Engineer: The feature that stands out at this site is a glutamate, set in a strand and bordered by apolar residues, with arginines nearby. The target is a bacterial adenylate kinase, and the binder is a nanobody that reaches it through its three variable loops, CDR1 to CDR3.
Target sequence: MRDARIHVVGASSSGTTTLGGALAERLACLHLDTDTFFWEATDPPFTTKRPVEERIDLMEAQMAGRRSWVISGSLISWGDVFIPRFDLVVFLHVPPEVRLERLMRRERERYGAAIEPGGVMHEAHLAFIQWARGYDQAGFPGRSLERHRDWLANLTCPVLEIDGTPRLDESVERVLASAG
Starting nanobody: QVQLQESGGGLVQAGGSLRLSCAASGRTFSYYSMGWFRQAPGKEREFVAAIASITGGTKYVDSVKGRFTISRDNSKNTVYLEMNSLKPEDTAVYYCGASLLTSNGSGFLSLVEYWGQGTQVTVSS

The predicted pose of the binder on its target:
Amino acid sequence: MRDARIHVVGASSSGTTTLGGALAERLACLHLDTDTFFWEATDPPFTTKRPVEERIDLMEAQMAGRRSWVISGSLISWGDVFIPRFDLVVFLHVPPEVRLERLMRRERERYGAAIEPGGVMHEAHLAFIQWARGYDQAGFPGRSLERHRDWLANLTCPVLEIDGTPRLDESVERVLASAG
Amino acid sequence: QVQLQESGGGLVQAGGSLRLSCAASGRTFSYYSMGWFRQAPGKEREFVAAIASITGGTKYVDSVKGRFTISRDNSKNTVYLEMNSLKPEDTAVYYCGASLLTSNGSGFLSLVEYWGQGTQVTVSS
């Protein structure tokens, strides 16, 4: 069995976690989703950032002794220490309108009434949606297409870029063909 | 499945400019990262420039930075190399290459899946 150390990256709600999980299942290997390490385990979830050193330590502890794994999600600004380990990086791109629709649906599922007008998270929700709209804008701070482009361009491992694919199984097959 | 055809080569004096084009066949051109490579007589083929399929990120070998510009037009299934301030050492056969994968610099050469036939560029002093 071939060792595979794969990183799937893209904008929020571009489907990186879903693709990462499917790849790990097909490869019978560990799946590491960066949101699990980036955020403290709280209620509501995804609200308290974990210190960078803790994120790295937790990921390394799970990767220890493993020859294959799939990381899904962004490592920009904190996870460059992992770059030398990648065999393949996959950039997953989805049109902005599809991405934002998915994001809004996911926010509703996670937080319910709290994000509606009058809810305790309404203002935070609006700020997050506005932040996510900025991904495709030049000069946007944080996670942006421009920053992902720059980050990908400096990688020494192979990079596969996937745009607009409507089916998970098609994306999985394209990645596996490239990893082989 | 991908066929590549280069054009735009020729003879030019040092300091001059040329624009190379690489026309690709196939509706999946947008899936491919594209590159330009060159091979001088008696030397191995070397990486010149690359452009990523979706992000449009570009990379150049150091000797051409600031002088050459790679670009692509997915509506025309074409990748271009604008070559300015040409030097005699730029003399080579220039090849277009395509891959579903990309990488930094010389790593991209080993990933190329489809090659064009090449176009001669000759720079006289």
């Amino acid at each position: 069995m071939r060792d595979a150390r794969i990183h799937v990256v893209g904008a929020s709600s571009s489907g990186t976690t879903t693709l990462g999980g499917a790849l790990a299942e097909r490869l019978a290997c560990l799946h590491l989703d960066t949101d699990t390490f980036f955020w403290e385990a709280t209620d509501p979830p995804f609200t308290t950032k974990r210190p960078v050193e803790e994120r790295i330590d937790l990921m390394e502890a799970q990767m220890a002794g493993r020859r294959s794994w799939v990381i899904s999600g962004s490592l920009i600004s904190w996870g460059d220490v992992f770059i030398p380990r990648f065999d393949l990086v996959v950039f997953l791109h989805v049109p902005p309108e599809v991405r934002l629709e998915r994001l809004m649906r996911r926010e509703r599922e996670r937080y319910g009434a709290a994000i509606e007008p009058g809810g305790v998270m309404h203002e935070a929700h609006l700020a997050f949606i506005q932040w996510a709209r900025g991904y495709d804008q030049a000069g946007f701070p944080g996670r942006s297409l421009e920053r992902h482009r720059d980050w990908l361009a400096n990688l020494t491992c192979p990079v596969l870029e996937i745009d607009g694919t409507p089916r998970l199984d098609e994306s999985v097959e394209r990645v596996l063909a490239s990893a082989g | 499945q991908v066929q590549l055809q280069e054009s735009g080569g020729g003879l030019v004096q040092a300091g001059g400019s040329l624009r190379l084009s690489c026309a690709a066949s196939g509706r999946t051109f947008s899936y491919y990262s594209m590159g330009w490579f060159r091979q001088a007589p008696g030397k191995e083929r070397e990486f010149v420039a690359a452009i990523a399929s979706i992000t449009g990120g570009t990379k150049y070998v150091d000797s051409v930075k600031g002088r050459f510009t790679i670009s692509r037009d997915n509506s025309k299934n074409t990748v271009y190399l604008e070559m300015n301030s040409l030097k005699p050492e730029d003399t080579a056969v220039y090849y277009c290459g395509a891959s579903l994968l990309t990488s930094n610099g010389s790593g991209f050469l080993s990933l190329v899946e489809y090659w064009g036939q090449g176009t001669q560029v000759t720079v006289s002093s």

Analyst: That glutamate is the target's Glu161, counting residues sequentially along each chain. In the starting model, the binder's Ile54 and Thr55, both in CDR2, bond to it through their backbones. Leu101 in CDR3 lies against the target's Pro158 and Leu160, and Thr102 pairs backbone to backbone with Val159. These structures, and every verdict on binding that follows, come from computation; nothing was measured in a laboratory.

Engineer: The first round combines threonine 55 to valine in CDR2 with leucine 100 to arginine and glycine 105 to lysine in CDR3. What's the predicted effect on binding?

Analyst: Positive, so all three replacements carry forward into the parent. Thr55 touched Phe91, Arg149 and Glu161, with a side-chain hydrogen bond to Glu161. Val55 gives up that bond, keeps the backbone bonds to Arg149 and Glu161, and lies against Phe91, His93 and Leu145. Arg100 makes only slight contact, as Leu100 did, and neither Gly105 nor Lys105 holds a steady one. An apolar side chain plausibly suits Phe91 and Leu145, but the round doesn't separate the three.

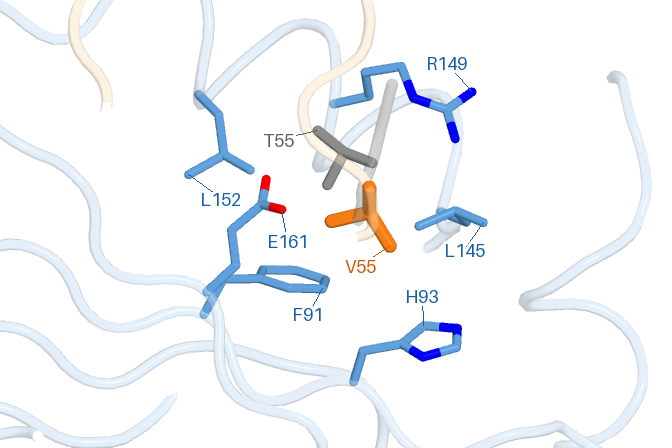
Close-up of threonine 55 to valine, with the old side chain gray, the new one orange, and the target's Phe91, His93, Leu145, Arg149, Leu152 and Glu161 blue. The close-ups each come from a single predicted structure, whose polar contacts are dashed; the text goes by what most predictions agree on, which may be fewer bonds.

Engineer: Next, tyrosine 31 to aspartate in CDR1, with asparagine 104 to tyrosine in CDR3. Is the pair expected to be affinity-enhancing or affinity-reducing?

Analyst: Expected to be enhancing, and both join the parent. Tyr31 rested on the target's Arg174; Asp31 still does, and adds a salt bridge. Asn104 used its side chain to hydrogen-bond the backbone of Leu155, whereas Tyr104 covers Leu152 and Ala153. Opposite charges at Arg174 may help, as may the broad aromatic ring at 104; their shares are unknown.

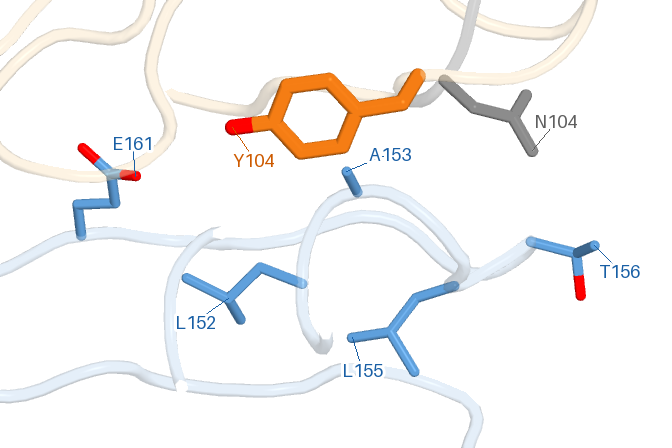
Close-up of asparagine 104 to tyrosine, with the target's Leu152, Ala153, Leu155, Thr156 and Glu161.

Engineer: I'm deciding whether to order a variant with valine 55 to tyrosine and arginine 100 to tryptophan. Is it predicted to bind better or worse than the parent?

Analyst: Much worse, so the parent stands. Val55 had been lying against Phe91, Leu145 and Glu161, while Arg100 only grazed Val159 and Leu160. With both replaced, the model no longer places the binder reliably, so there are no new contacts to read. Tyrosine may simply be too large for valine's place, though tryptophan 100 could share the blame.

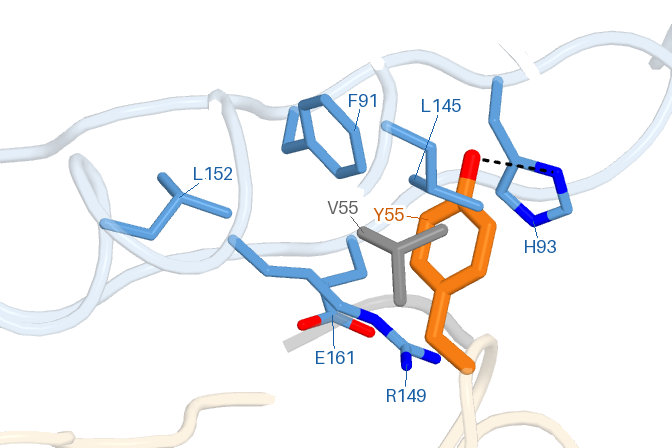
Close-up of valine 55 to tyrosine, with the target's Phe91, His93, Leu145, Arg149, Leu152 and Glu161.

Engineer: Another design in the panel has isoleucine 54 to arginine in CDR2, plus threonine 102 to glutamine and lysine 105 to arginine in CDR3. Does the prediction have it sticking better to the target?

Analyst: No, it makes predicted binding far worse, and the parent is kept. Ile54 sat against His93, Glu161, Ile162 and Asp163; Thr102 paired with Val159 through the backbone; Lys105 touched Asn154, Leu155 and Thr156. The variant has no dependable docked arrangement. Arginine's charge should be welcome beside two acids, so the loss of isoleucine's apolar contact is one possible reason, but three replacements came together.

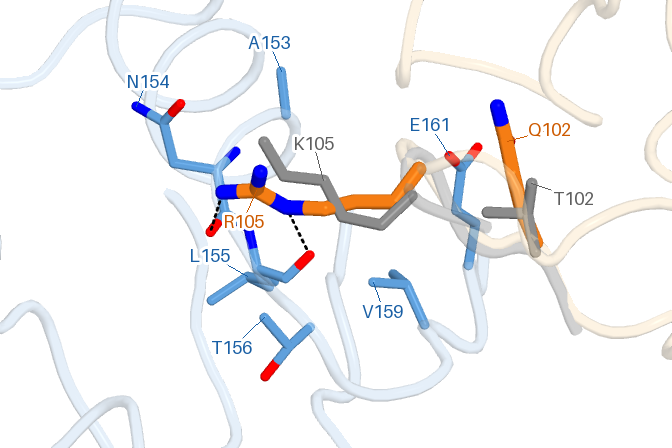
Close-up of lysine 105 to arginine and threonine 102 to glutamine, with the target's Ala153, Asn154, Leu155, Thr156, Val159 and Glu161.

Engineer: Staying in CDR2: isoleucine 54 to alanine and glycine 56 to aspartate. Would this variant be expected to bind less well than the parent?

Analyst: Yes, far less well, and neither replacement is kept. Ile54 had the same four neighbours as before, and Gly56 gave a backbone hydrogen bond to Glu161. Once again the predicted complex fails to settle. Alanine offers much less apolar surface than isoleucine, which may matter here, but the aspartate can't be cleared of blame.

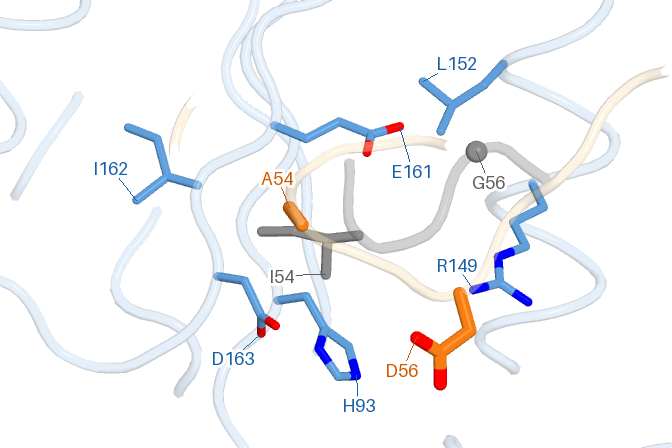
Close-up of isoleucine 54 to alanine and glycine 56 to aspartate, with the target's His93, Arg149, Leu152, Glu161, Ile162 and Asp163.

Engineer: Now alanine 52 to valine, valine 55 to threonine and threonine 102 to asparagine. What's the predicted effect?

Analyst: Negative, and strongly so; the parent is unchanged. Ala52 had only marginal contact with Glu161, Val55 had its apolar neighbours and backbone bonds, and Thr102 had its backbone pairing with Val159. None of this can be traced in the variant, whose position on the target is uncertain. Threonine 55 was part of the starting design, so it isn't ruinous by itself in that setting. The contacts don't explain so large a drop.

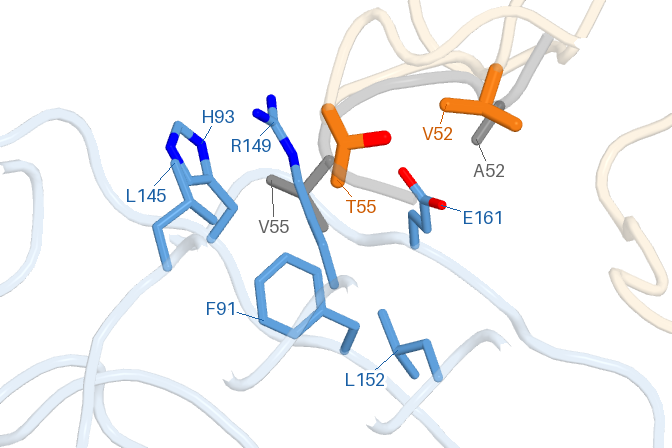
Close-up of valine 55 to threonine and alanine 52 to valine, with the target's Phe91, His93, Leu145, Arg149, Leu152 and Glu161.

Engineer: Aspartate 31 to valine, threonine 102 to isoleucine and tyrosine 104 to serine: expected to enhance affinity or reduce it?

Analyst: Expected to reduce it, by a wide margin, so the parent remains. Asp31 had the salt bridge to Arg174, Thr102 the backbone pairing with Val159, and Tyr104 the contact with Leu152 and Ala153. The variant gives no trustworthy interface to compare. Serine is too small to cover what tyrosine covered, a likely cost, but the round can't isolate it.

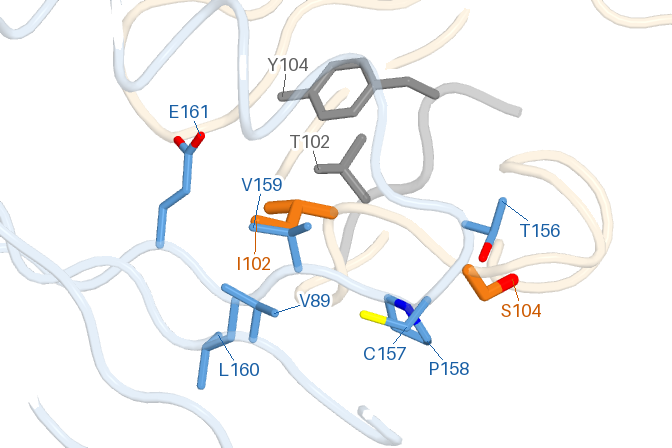
Close-up of tyrosine 104 to serine and threonine 102 to isoleucine, the variant laid onto the earlier design's pose, with the target's Val89, Thr156, Cys157, Pro158, Val159, Leu160 and Glu161.

Engineer: Here is a single replacement: alanine 52 to methionine. If I order it, should I expect better or worse binding than the parent?

Analyst: Worse, by the prediction, so alanine stays. Met52 does gain contact with Val159 and Glu161, where Ala52 had almost none. Elsewhere, however, Asp31 loses its salt bridge to Arg174 and Leu101 loses its contact with Ser178. The larger side chain may shift the binder enough to cost more than it earns. As the only change, it owns the result in this parent.

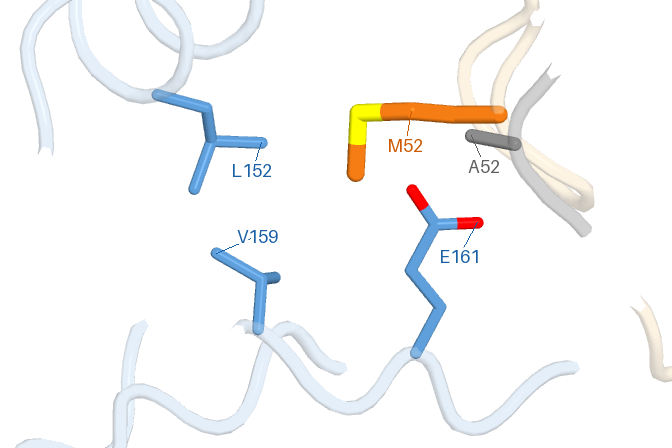
Close-up of alanine 52 to methionine, with the target's Leu152, Val159 and Glu161.

Engineer: The next design has that same methionine at 52, along with aspartate 31 to tryptophan and threonine 102 to phenylalanine. Does the model have this trio sticking better?

Analyst: Yes, predicted binding improves, and the trio enters the parent. Trp31 still lies against Arg174 but has no salt bridge to offer. Met52 again reaches Val159 and Glu161, and Phe102 keeps the backbone pairing with Val159. Val55 gains Leu152 while losing Leu145 and Glu161, and Leu101 again loses Ser178. Since methionine alone scored worse, its companions must change the balance. Perhaps with Asp31 gone there is no salt bridge left for methionine to disrupt, but tryptophan and phenylalanine weren't tried apart.

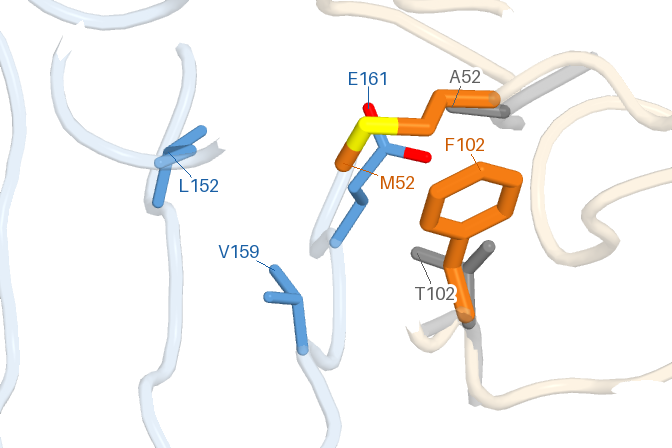
Close-up of threonine 102 to phenylalanine and alanine 52 to methionine, with the target's Leu152, Val159 and Glu161.

Engineer: Serine 33 to alanine in CDR1, with arginine 100 to tyrosine and leucine 101 to isoleucine in CDR3. Would that be predicted to bind less well than the parent?

Analyst: Yes, much less well; the parent holds. Ser33 and Arg100 were both peripheral, the first near Glu161 and the second near Val159 and Leu160. Leu101 had firmer contact with Pro158 and Leu160. The variant's pose can't be trusted. Isoleucine is as apolar as leucine but shaped differently, so fit might be the issue; the old contacts don't settle it.

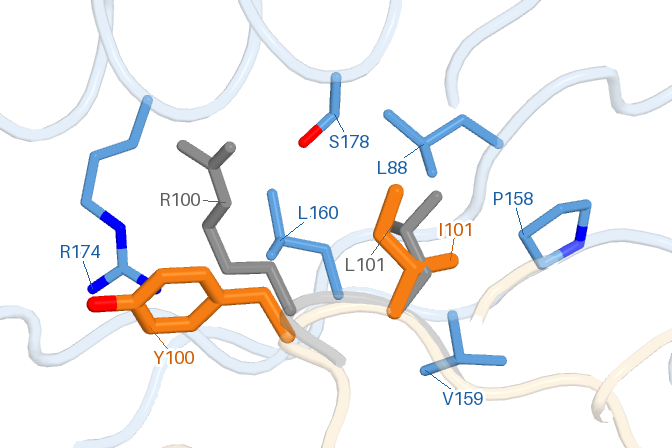
Close-up of leucine 101 to isoleucine and arginine 100 to tyrosine, with the target's Leu88, Pro158, Val159, Leu160, Arg174 and Ser178.

Engineer: Methionine 52 to lysine, serine 53 to asparagine and lysine 105 to leucine. The predicted effect?

Analyst: Negative, by a large margin, and nothing is carried forward. Met52 had been touching Val159 and Glu161, Ser53 gave Glu161 a backbone hydrogen bond, and Lys105 lay against Asn154 and Thr156. The model finds no stable placement for the replacements. Swapping lysine for leucine puts an apolar side chain beside polar neighbours, a possible cost, but the other two changes are just as open to suspicion.

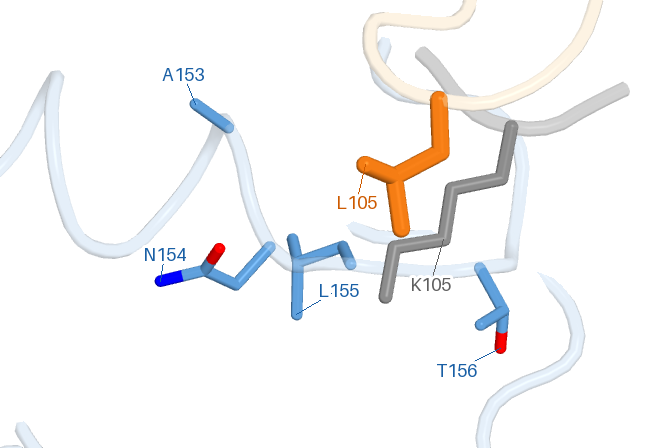
Close-up of lysine 105 to leucine, with the target's Ala153, Asn154, Leu155 and Thr156.

Engineer: Valine 55 to glutamate, leucine 101 to asparagine and phenylalanine 102 to tyrosine. Affinity-enhancing or affinity-reducing?

Analyst: Expected to be strongly reducing, so the parent is retained. Val55 touched Phe91, Arg149 and Leu152 and made backbone bonds to Arg149 and Glu161. Leu101 covered Pro158 and Leu160, and Phe102 paired with Val159 through the backbone. The variant has no well-defined interface. Glutamate 55 would bring negative charge close to Glu161, a plausible source of repulsion, though not a proven one among three changes.

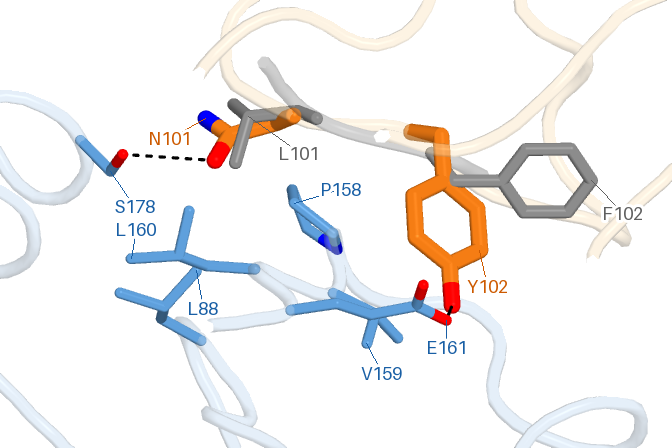
Close-up of leucine 101 to asparagine and phenylalanine 102 to tyrosine, with the target's Leu88, Pro158, Val159, Leu160, Glu161 and Ser178.

Engineer: I could also order serine 33 to proline, serine 53 to asparagine and valine 55 to leucine together. Better or worse than the parent, by the prediction?

Analyst: Worse, though this time the binder keeps a readable pose. The parent stays. Pro33 loses the faint touch on Glu161, and Asn53 retains the backbone bond there. Leu55 keeps its backbone bonds, Phe91 and Leu152, but trades Arg149 for Glu161. Trp31 leaves Arg174 for His93, Glu161 and Ile162, while Ile54 loses Ile162 and Asp163. Leucine's extra bulk may disturb the loop, but the three changes are inseparable.

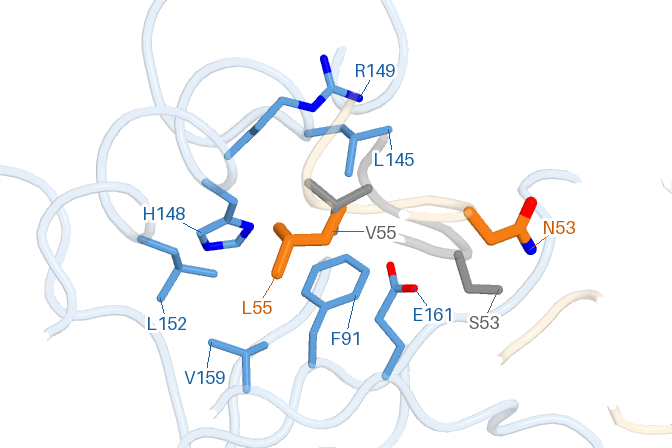
Close-up of valine 55 to leucine and serine 53 to asparagine, with the target's Phe91, Leu145, His148, Arg149, Leu152, Val159 and Glu161.

Engineer: Serine 33 to arginine, alone. Does the model have it sticking better?

Analyst: No, predicted binding becomes far worse, and serine is kept. Ser33 only brushed Glu161, yet this one replacement leaves the complex without a reliable pose. Arginine's charge should suit a glutamate, so its size is the likelier problem.

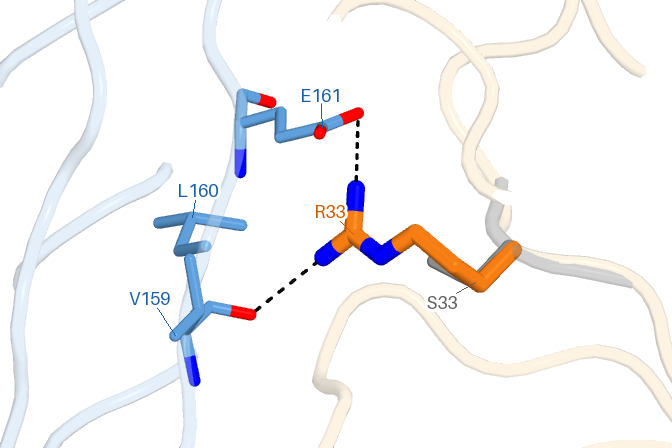
Close-up of serine 33 to arginine, with the target's Val159, Leu160 and Glu161.

Engineer: Another single replacement: serine 53 to tyrosine. Would it be expected to bind less well than the parent?

Analyst: No, it is predicted to bind better, and tyrosine 53 joins the parent. The backbone hydrogen bond to Glu161 is unchanged, and the new side chain shows no direct contact of its own. Trp31 moves from Arg174 to His93, Glu161 and Ile162, while Ile54 gives up Glu161 and Ile162. The credit belongs to tyrosine, but the contacts don't say why: a similar move by Trp31 came with a worse result two rounds ago.

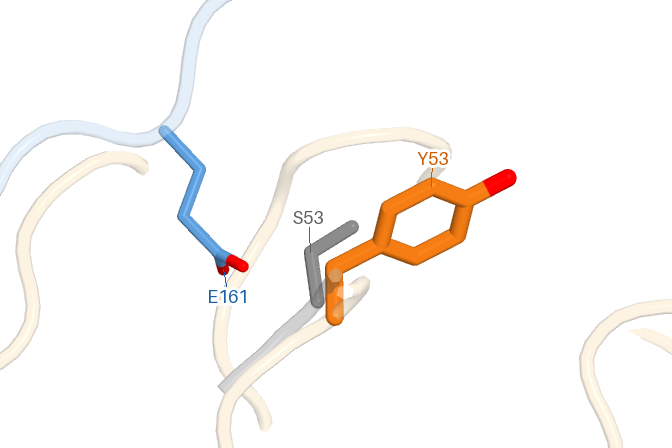
Close-up of serine 53 to tyrosine, with the target's Glu161.

Engineer: Glycine 57 to tryptophan in CDR2, with tyrosine 104 to isoleucine in CDR3. What's the predicted effect?

Analyst: Negative, so the parent is unchanged. Trp57 gains Arg149 and Ala153, where Gly57 barely met Arg149. Ile104 keeps Ala153 but loses Leu152. Arg100 also loses its contact with Leu160 and its side-chain hydrogen bond to the backbone of Glu161. Those losses may outweigh what tryptophan adds, though neither change was tried alone.

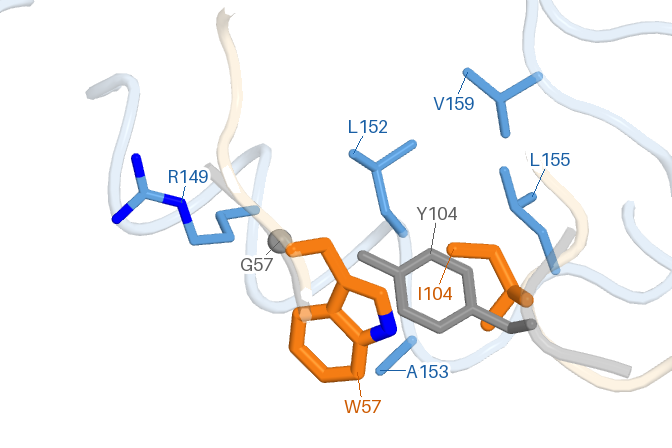
Close-up of tyrosine 104 to isoleucine and glycine 57 to tryptophan, with the target's Arg149, Leu152, Ala153, Leu155 and Val159.

Engineer: That was the last round. Which design stands as the best?

Analyst: The parent that took up tyrosine 53. It is predicted to bind far better than the starting nanobody, with a confidently modelled interface.
Final nanobody: QVQLQESGGGLVQAGGSLRLSCAASGRTFSWYSMGWFRQAPGKEREFVAAIMYIVGGTKYVDSVKGRFTISRDNSKNTVYLEMNSLKPEDTAVYYCGASRLFSYKSGFLSLVEYWGQGTQVTVSS

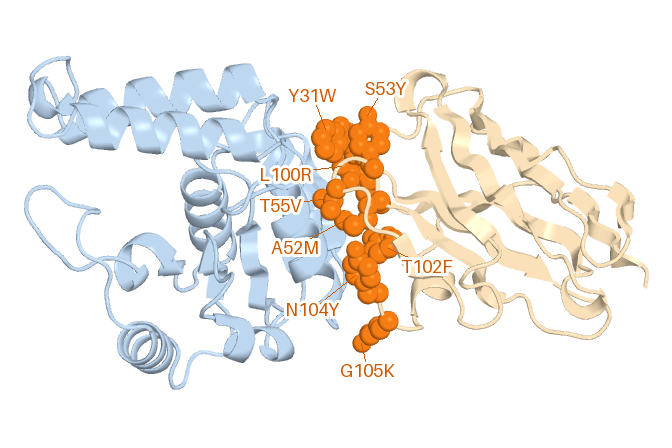
The whole final complex, with the target pale blue, the binder pale orange, and the side chains that differ from the start shown as orange spheres.

Engineer: What does this target want from a binder, then?

Analyst: The predictions favor a CDR2 that bonds to Glu161 through its backbone, as residues 53, 54 and 55 do in the final design. At 55 they favor a small side chain, with valine the best seen; tyrosine, glutamate and leucine all appeared in losing combinations. Isoleucine 54 is worth keeping, since both rounds that replaced it collapsed. Tyrosine at 53 is the clearest single gain, though its reason is unclear.

In CDR3, leucine 101 suits Pro158 and Leu160, and residue 102 pairs with Val159 through its backbone. Phenylalanine is accepted at 102, while several other choices there fell in mixed rounds. A broad aromatic at 104 suits Leu152 and Ala153. Arginine 100 and lysine 105 came in with a winning group, so their own worth is unproven, and Arg100 sits near the target's Arg174, a like charge that may carry a cost.

Position 31 depends on its surroundings: aspartate can pair with Arg174, while tryptophan reaches His93, Glu161, Ile162 and Asp163 in the final model. Methionine 52 likewise lost alone but belonged to a winning trio. What the predictions most clearly advise against is arginine at 33, where serine is best left alone. They also give reason for caution about changing several contact residues at once, because when such a round fails, it doesn't show which change was at fault.